The target was the bacterial Activator of Hsp90 ATPase homologue 1/2-like C-terminal domain-containing protein.

Target sequence: MSPVPDRIEKKVLLRAPLAKVWLAVSDARQFGTWFGVEFDGPFVAGARMKGRIVPTKVDPEVAASQEPYTGKPFDFMIDRIEPQRLFSFRWHPFAVDPNVDYSSEVPTLVTFELEEVEGGTHLTITESGFDKIPLERRAKAFTMNEGGWSAQAKLIEKYVTHGA

Starting nanobody (VHH), numbered sequentially: QVQLVESGGGLVQAGGSLRLSCAASGATSILNQITWFRQAPGKEREFVAAVLLGDGSTTYLPSVKGRFTISRDNAKNTVYLQMSSLKPEDTAVYYCGGVRVAGQYNMVVPIYWGQGTQVTVSS

In silico complex, binder last:
Amino acid sequence: MSPVPDRIEKKVLLRAPLAKVWLAVSDARQFGTWFGVEFDGPFVAGARMKGRIVPTKVDPEVAASQEPYTGKPFDFMIDRIEPQRLFSFRWHPFAVDPNVDYSSEVPTLVTFELEEVEGGTHLTITESGFDKIPLERRAKAFTMNEGGWSAQAKLIEKYVTHGA
Amino acid sequence: QVQLVESGGGLVQAGGSLRLSCAASGATSILNQITWFRQAPGKEREFVAAVLLGDGSTTYLPSVKGRFTISRDNAKNTVYLQMSSLKPEDTAVYYCGGVRVAGQYNMVVPIYWGQGTQVTVSS
């Protein structure tokens, strides 16, 4: 059995009011602005949300690196939406090989949790369920998505604190 | 650890050509793409061209398409940028960057940068 942890966790203090951070996470247009996705509609609990990769609007160097992936299909399954507290979805981590069909794998759960604190909003991003990912790709999927979430945490921080 | 080293810059007359090299070493298997960027004084870093290491496909900034060609030599672990019909507005420091991708292609991390190589195009 691989000793890979089954859970990624990123905590960040966002110097922005809870309501602003909540919209950045729960509103499909705002989420897509920093995340680099153009969604086909608003987020609905239990729905499959489809869209396409577009360069992020909040960091020119990340946007430049996203150019080759512009237009690639994107989708995830919305899990829970609990106003001003929790937003979650399910997807397949490190699903970046067009020759692989990931649909037979157990999806991981991504959760954004918000807590109002002095000075702003604590955001906790978790991704769990890596222990269900096939062993041959589990460690790399964990490592690559961990770095990915570190980068995404910087994008949402920039979005909510600098008005991008 | 991944290292990227650019070379091949210099001073050239408008209409001229240069070939830049990006030599990659170390744990390069984590990279999904090699990208050329450029930065002119007082401007933000700008995407120029990329090659996807999985299938070899290429993407170009529209203003350089047809003038610049990105290519790779897998045996030397090197990516090239052939620049032709150079214009004064192409003057910049050119960087190569190694990029990791995660999530569902949406989590793009430009993690590794070279030192840059100066290209100056005289009018």

All structures and changes in binding were computed rather than measured.

## Mutant 1: Q33F, T59Y, Y105V

With Q33F, T59Y and Y105V, the binder's predicted hold on the target loosened greatly relative to the starting design, which served as the baseline. Binder Q33 had hydrogen-bonded to target S65 and Y69, T59 had touched target P68, and Y105 had lain against target Y69, K72 and V96. The mutant could not be placed reliably, so the cause remained unresolved.

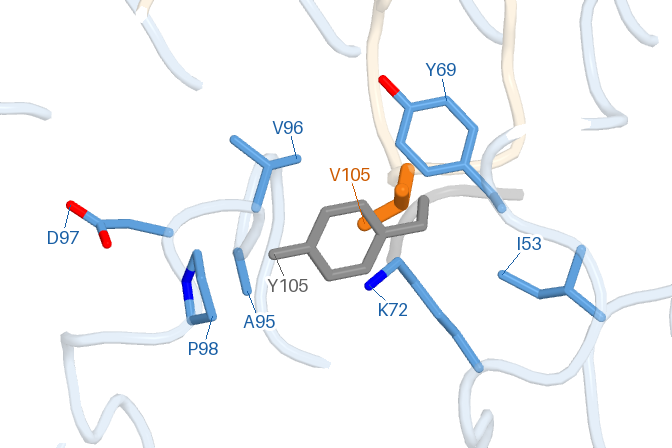
Y105V, with the old side chain in gray, the new one in orange and target residues, including Y69, K72 and V96, in blue. Throughout, dashed lines are the polar contacts of just the one model drawn; the discussion ignores those that don't recur across predictions.

## Mutant 2: N106Q, M107W

After N106Q and M107W in CDR3, the predicted affinity was lower. Binder Q106 exchanged target W91 for V37 and I53, while W107 kept the methionine's partners and added target F35 and N145. Broader contact brought no benefit, perhaps because the larger pair crowded this aromatic region.

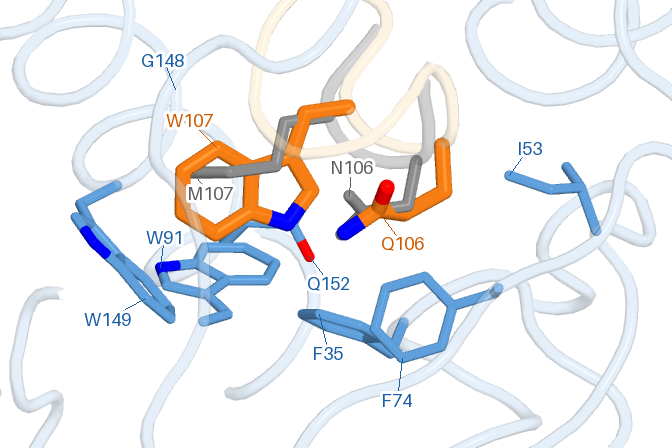
N106Q and M107W among target F35, F74, W91 and W149.

## Mutant 3: Y105D

For Y105D, the prediction was that binding held roughly steady, and the baseline was kept. The aspartate still met target Y69 and V96, but lost the contact with K72 and the hydrogen bond to the V96 backbone. An aromatic ring therefore appeared dispensable here.

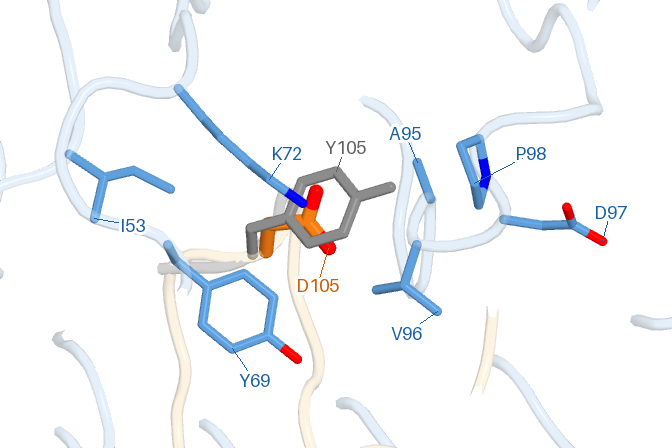
Y105D beside target Y69, K72 and V96.

## Mutant 4: S29R, V101K, G103P

The S29R/V101K/G103P mutant was expected to bind far less avidly than the baseline, and gave no dependable complex. Binder S29 had only grazed target K140, V101 had touched target Y69, and the G103 backbone had hydrogen-bonded to target F94, A95 and N145. Proline lacks an amide hydrogen and may have disrupted this network, although its effect was not isolated.

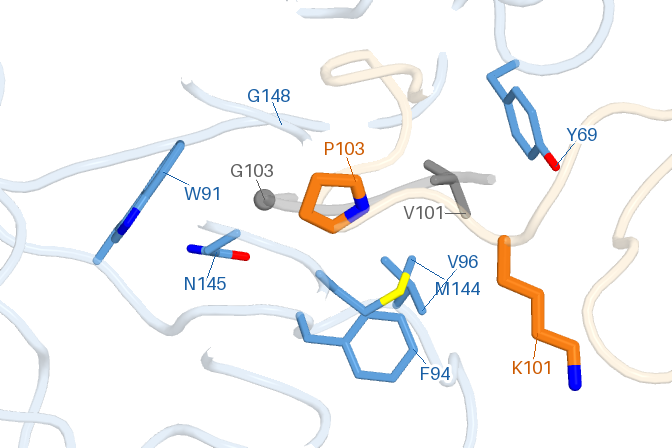
G103P and V101K near target Y69, F94 and N145.

## Mutant 5: L52F, R100S, G103R

With L52F, R100S and G103R, the modelled grip weakened sharply. Binder L52 had rested on target P68 and Y69, and R100 on target M144. The new contacts could not be determined, but arginine may have been too large for the site that G103 occupied beside target F94 and A95.

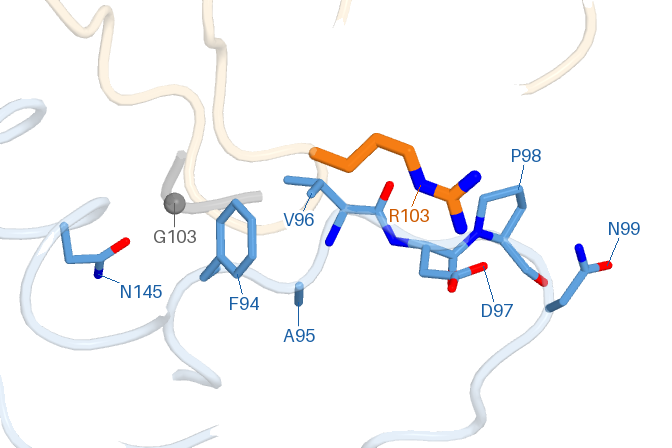
G103R, laid onto the baseline pose, near target F94, A95 and N145.

## Mutant 6: G103I, N106L

After G103I and N106L, the computed affinity was much lower, and no reliable binding mode emerged. Leucine seemed chemically compatible with target F35, F74 and W91, which had surrounded binder N106. Branched isoleucine in place of glycine was thus a plausible cause, but the mutations were not separated.

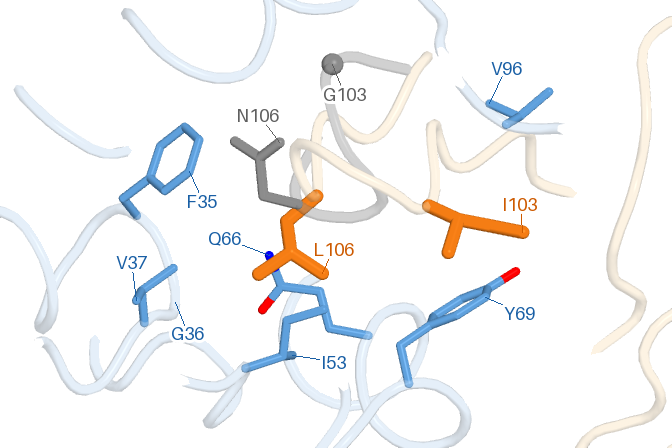
N106L and G103I near target F35, I53, Q66 and V96.

## Mutant 7: V99I, R100P, G103H

The predicted result of V99I, R100P and G103H was a severe deterioration in binding. Binder V99 and R100 had contacted target S65 and M144, respectively, but the mutant's placement was uncertain. Proline may have distorted CDR3, or histidine may have obstructed the backbone hydrogen bonds at binder position 103.

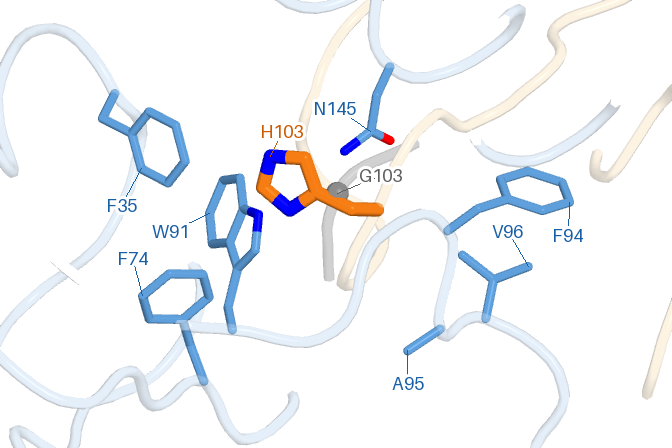
G103H near target W91, F94, A95 and N145.

## Mutant 8: A102S, N106D

The A102S/N106D mutant was predicted to bind more avidly and became the baseline. Binder S102 kept alanine's contact with target M144 and added a hydrogen bond to its backbone, while D106 preserved the contacts of the similarly sized asparagine. Binder R100 also gained a hydrogen bond to the target G147 backbone, although Q33 lost its bond to target S65. Better anchoring on the helix bearing M144 and G147 may have accounted for the pair's benefit.

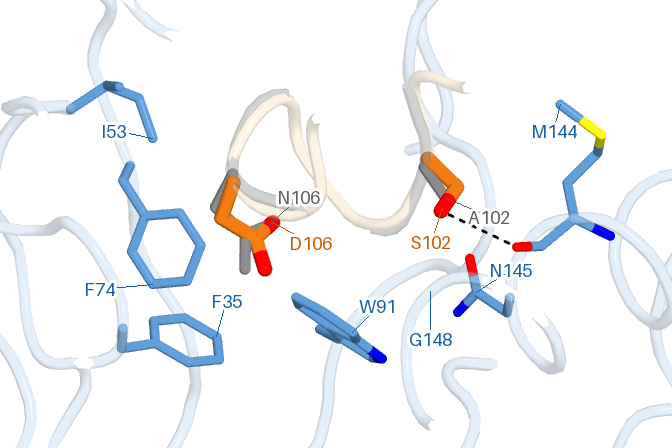
N106D and A102S with target F35, F74, W91 and M144.

## Mutant 9: R100I, S102N

With R100I and S102N, the predicted hold loosened relative to the new baseline. Binder N102 retained the hydrogen bond to target M144, but I100 no longer reached target G147. Losing arginine's reach and hydrogen bonding was a possible explanation, though contacts also shifted elsewhere.

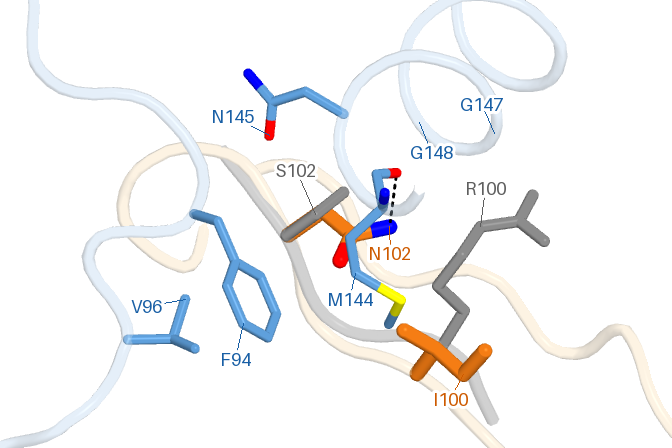
S102N and R100I beside target M144, N145 and G147.

## Mutant 10: D55E, V108P

After D55E and V108P, the modelled affinity was far lower. Binder D55 had sat near the like-charged target D97, and glutamate kept that charge while touching target P98. Binder P108 retained target S65 and Q66 but lost Y69. Proline may also have reshaped CDR3, since binder R100 lost its hydrogen bond to target G147.

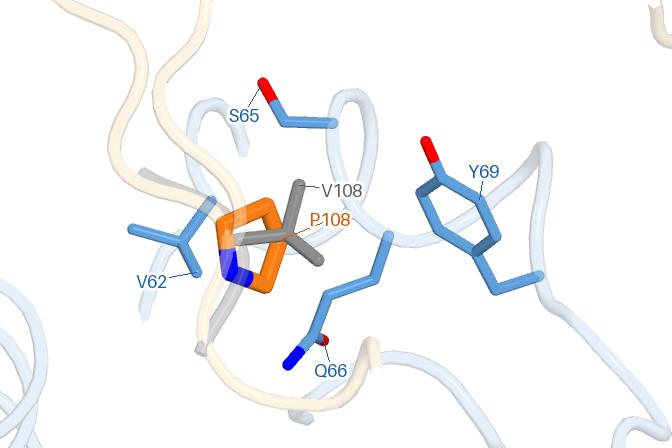
V108P beside target V62, S65, Q66 and Y69.

## Mutant 11: S29L, G103S, D106S

For S29L, G103S and D106S, predicted binding stayed about level, and the baseline was retained. Binder L29 lost a backbone hydrogen bond to target K140, and S106 lost contact with target W91. Binder S103 touched W91 instead and hydrogen-bonded to target F94 and N145, suggesting that a small polar residue could fit in place of glycine.

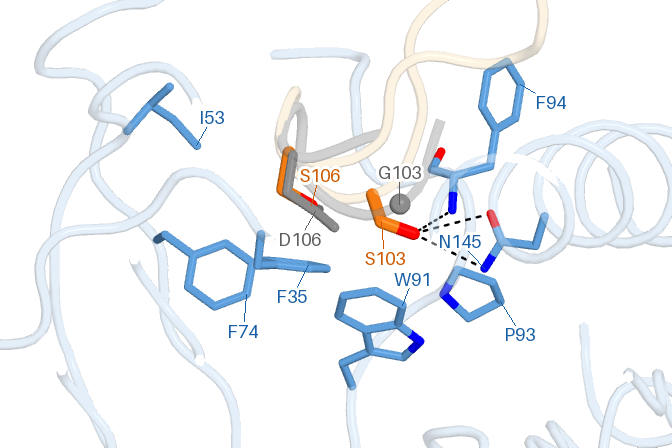
G103S and D106S among target F35, F74, W91, F94 and N145.

## Mutant 12: Q104R, Y105G

The Q104R/Y105G mutant was expected to bind much less avidly. Binder Q104 had lain against target F74 and W91, whereas arginine left those rings and hydrogen-bonded to the backbone of target A95, D97 and V100. Binder G105 gained a backbone bond to target Q66 but gave up the tyrosine's contacts. The new bonds apparently did not compensate for lost packing or added loop flexibility.

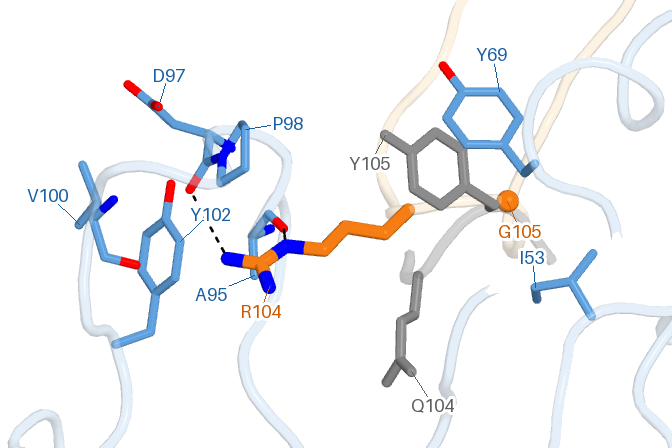
Q104R and Y105G near target Y69, A95, D97 and V100, with the old binder laid onto the new pose.

## Mutant 13: D55R, R100T, V108I

With D55R, R100T and V108I, the computed hold slackened greatly. Binder R55 removed the like-charge pairing with target D97 but only brushed target N99. Binder I108 kept valine's partners and added target V62, while T100 lost target G147 and scarcely reached M144. This again suggested a role for binder R100, without isolating it.

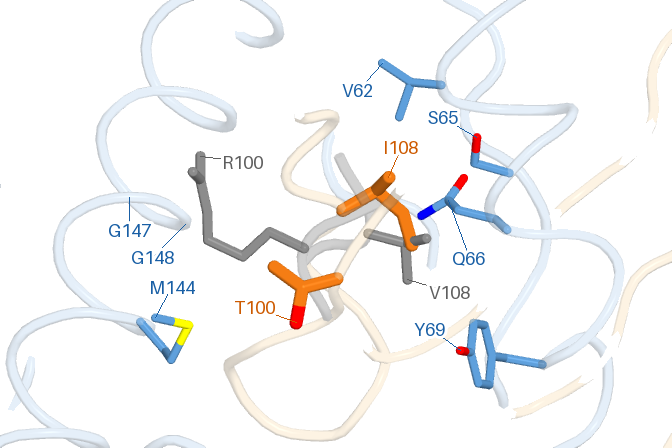
V108I and R100T with target V62, Y69, M144 and G147.

## Mutant 14: G103R, V108R

After G103R and V108R, the predicted affinity fell steeply, and no trustworthy complex was obtained. Binder G103 had bonded directly to the target backbone, and V108 had nestled against target S65, Q66 and Y69. Either site may have lacked room for a long, charged side chain.

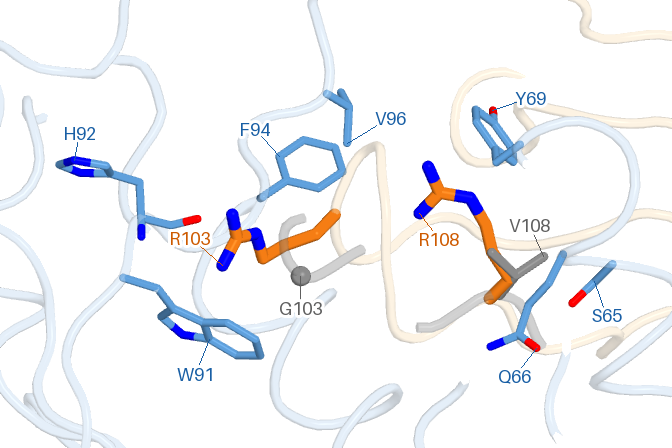
G103R and V108R near target S65, Q66, Y69 and F94.

## Mutant 15: V109T

The predicted result of V109T was improved binding, and the mutation joined A102S and N106D in the baseline. Threonine touched target A151 as valine had, so the local contacts did not explain the gain. Elsewhere, binder Q104 gained a hydrogen bond to the target H92 backbone, D106 reached target I53, and L52 regained target Y69. The similarly shaped but more polar residue may have let CDR3 settle differently.

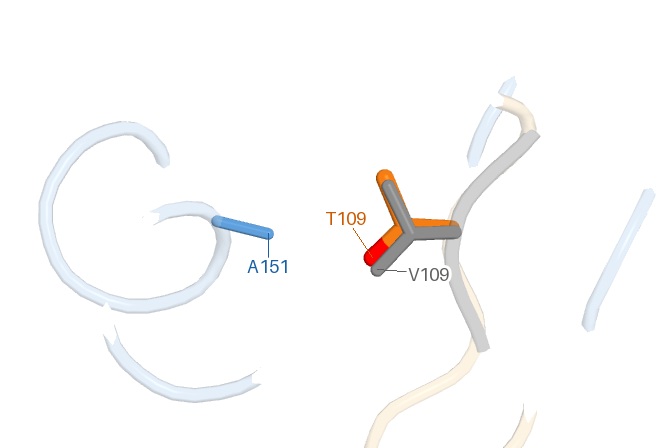
V109T beside target A151.

## Mutant 16: N32D, V99F, Q104N

The N32D/V99F/Q104N mutant was predicted to bind far less avidly than this baseline. Binder position 32 remained peripheral, F99 still met target S65, and N104 kept target F74, W91 and H92 but lost the hydrogen bond to D75. Binder R100 lost its contacts with target G147, possibly because the neighbouring phenylalanine or the new negative charge displaced it.

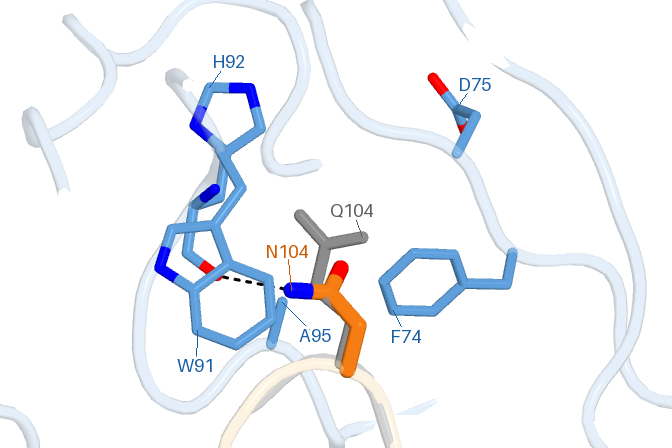
Q104N with target F74, D75, W91 and H92.

## Mutant 17: I30P, L52S, Q104N

With I30P, L52S and Q104N, the predicted hold tightened, and all three were carried into the baseline. Binder position 30 remained at the fringe near target M144, S52 lost leucine's contact with target Y69, and N104 again lost only the bond to target D75. These contacts did not explain the improvement, although proline may have stiffened CDR1. The result suggested that Q104N alone had not caused the decline in mutant 16.

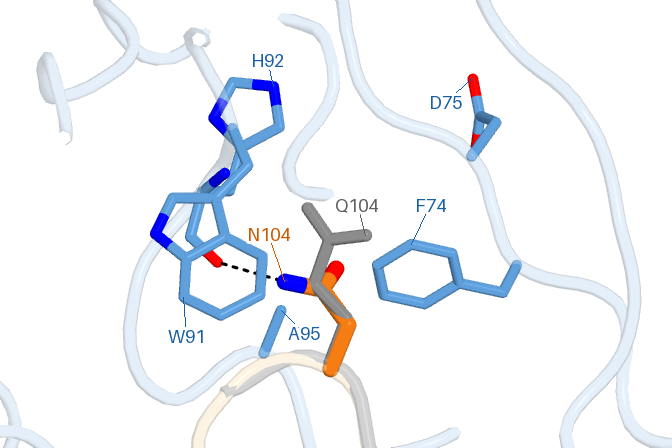
Q104N beside target F74, W91, H92 and A95.

## Mutant 18: G103L

After G103L, the computed affinity was far lower, and the binder could not be positioned with confidence. This single mutation isolated the effect of position 103. Leucine's bulk probably prevented the close approach that had let glycine hydrogen-bond to target F94, A95 and N145.

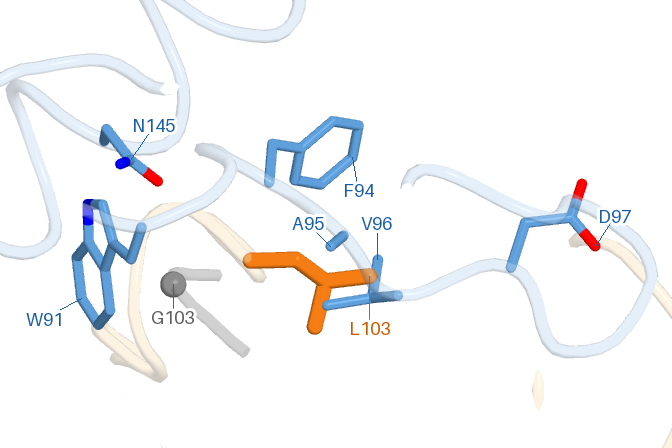
G103L, laid onto the baseline pose, near target W91, F94, A95 and N145.

## Final design and preferences of the target

The best design was mutant 17, which carried I30P, L52S, A102S, Q104N, N106D and V109T. It was predicted to bind far better than the starting nanobody, with a confidently modelled interface.

Final sequence: QVQLVESGGGLVQAGGSLRLSCAASGATSPLNQITWFRQAPGKEREFVAAVSLGDGSTTYLPSVKGRFTISRDNAKNTVYLQMSSLKPEDTAVYYCGGVRVSGNYDMVTPIYWGQGTQVTVSS

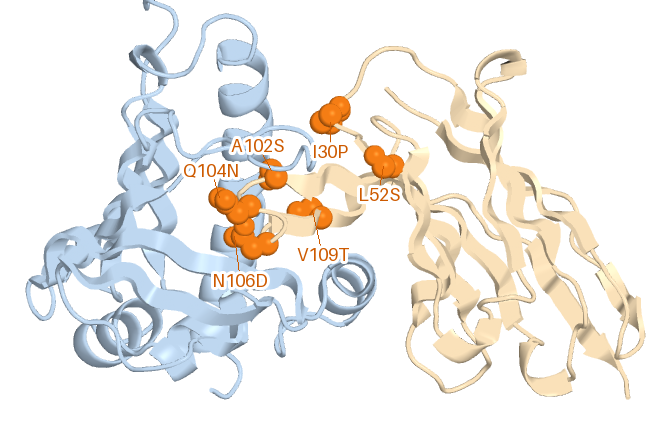
The final complex, with the target in pale blue, the binder in pale orange and side chains differing from the start as orange spheres.

The predictions favored an interface carried mainly by CDR3, with glycine at binder position 103 against the backbone of target F94 and A95. Serine was tolerated there in one combination, but every mutant with proline or a bulky residue fared far worse. Along the target helix, the favored binder residues were R100, hydrogen-bonded to target G147, S102, hydrogen-bonded to target M144, and T109, beside target A151. Only V109T showed a benefit in isolation.

Against target F35, F74 and W91, the best design placed the short polar residues N104 and D106, with binder M107 extending to target W149 and Q152. Binder position 105 accepted tyrosine or aspartate. Binder Q33, V101 and V108 met target Y69, while framework residues F37, E44, R45, F47 and W113 covered the target's P60–P68 stretch, with a salt bridge from R45 to target E61.

Besides bulk at binder position 103, the predictions argued against replacing R100 or V108, enlarging position 99, enlarging 106 and 107 together, and pairing R104 with G105, although these cautions rested on combined mutations. Overall, they favored compact polar substitutions that preserved the fit of CDR3 over larger side chains with more contacts.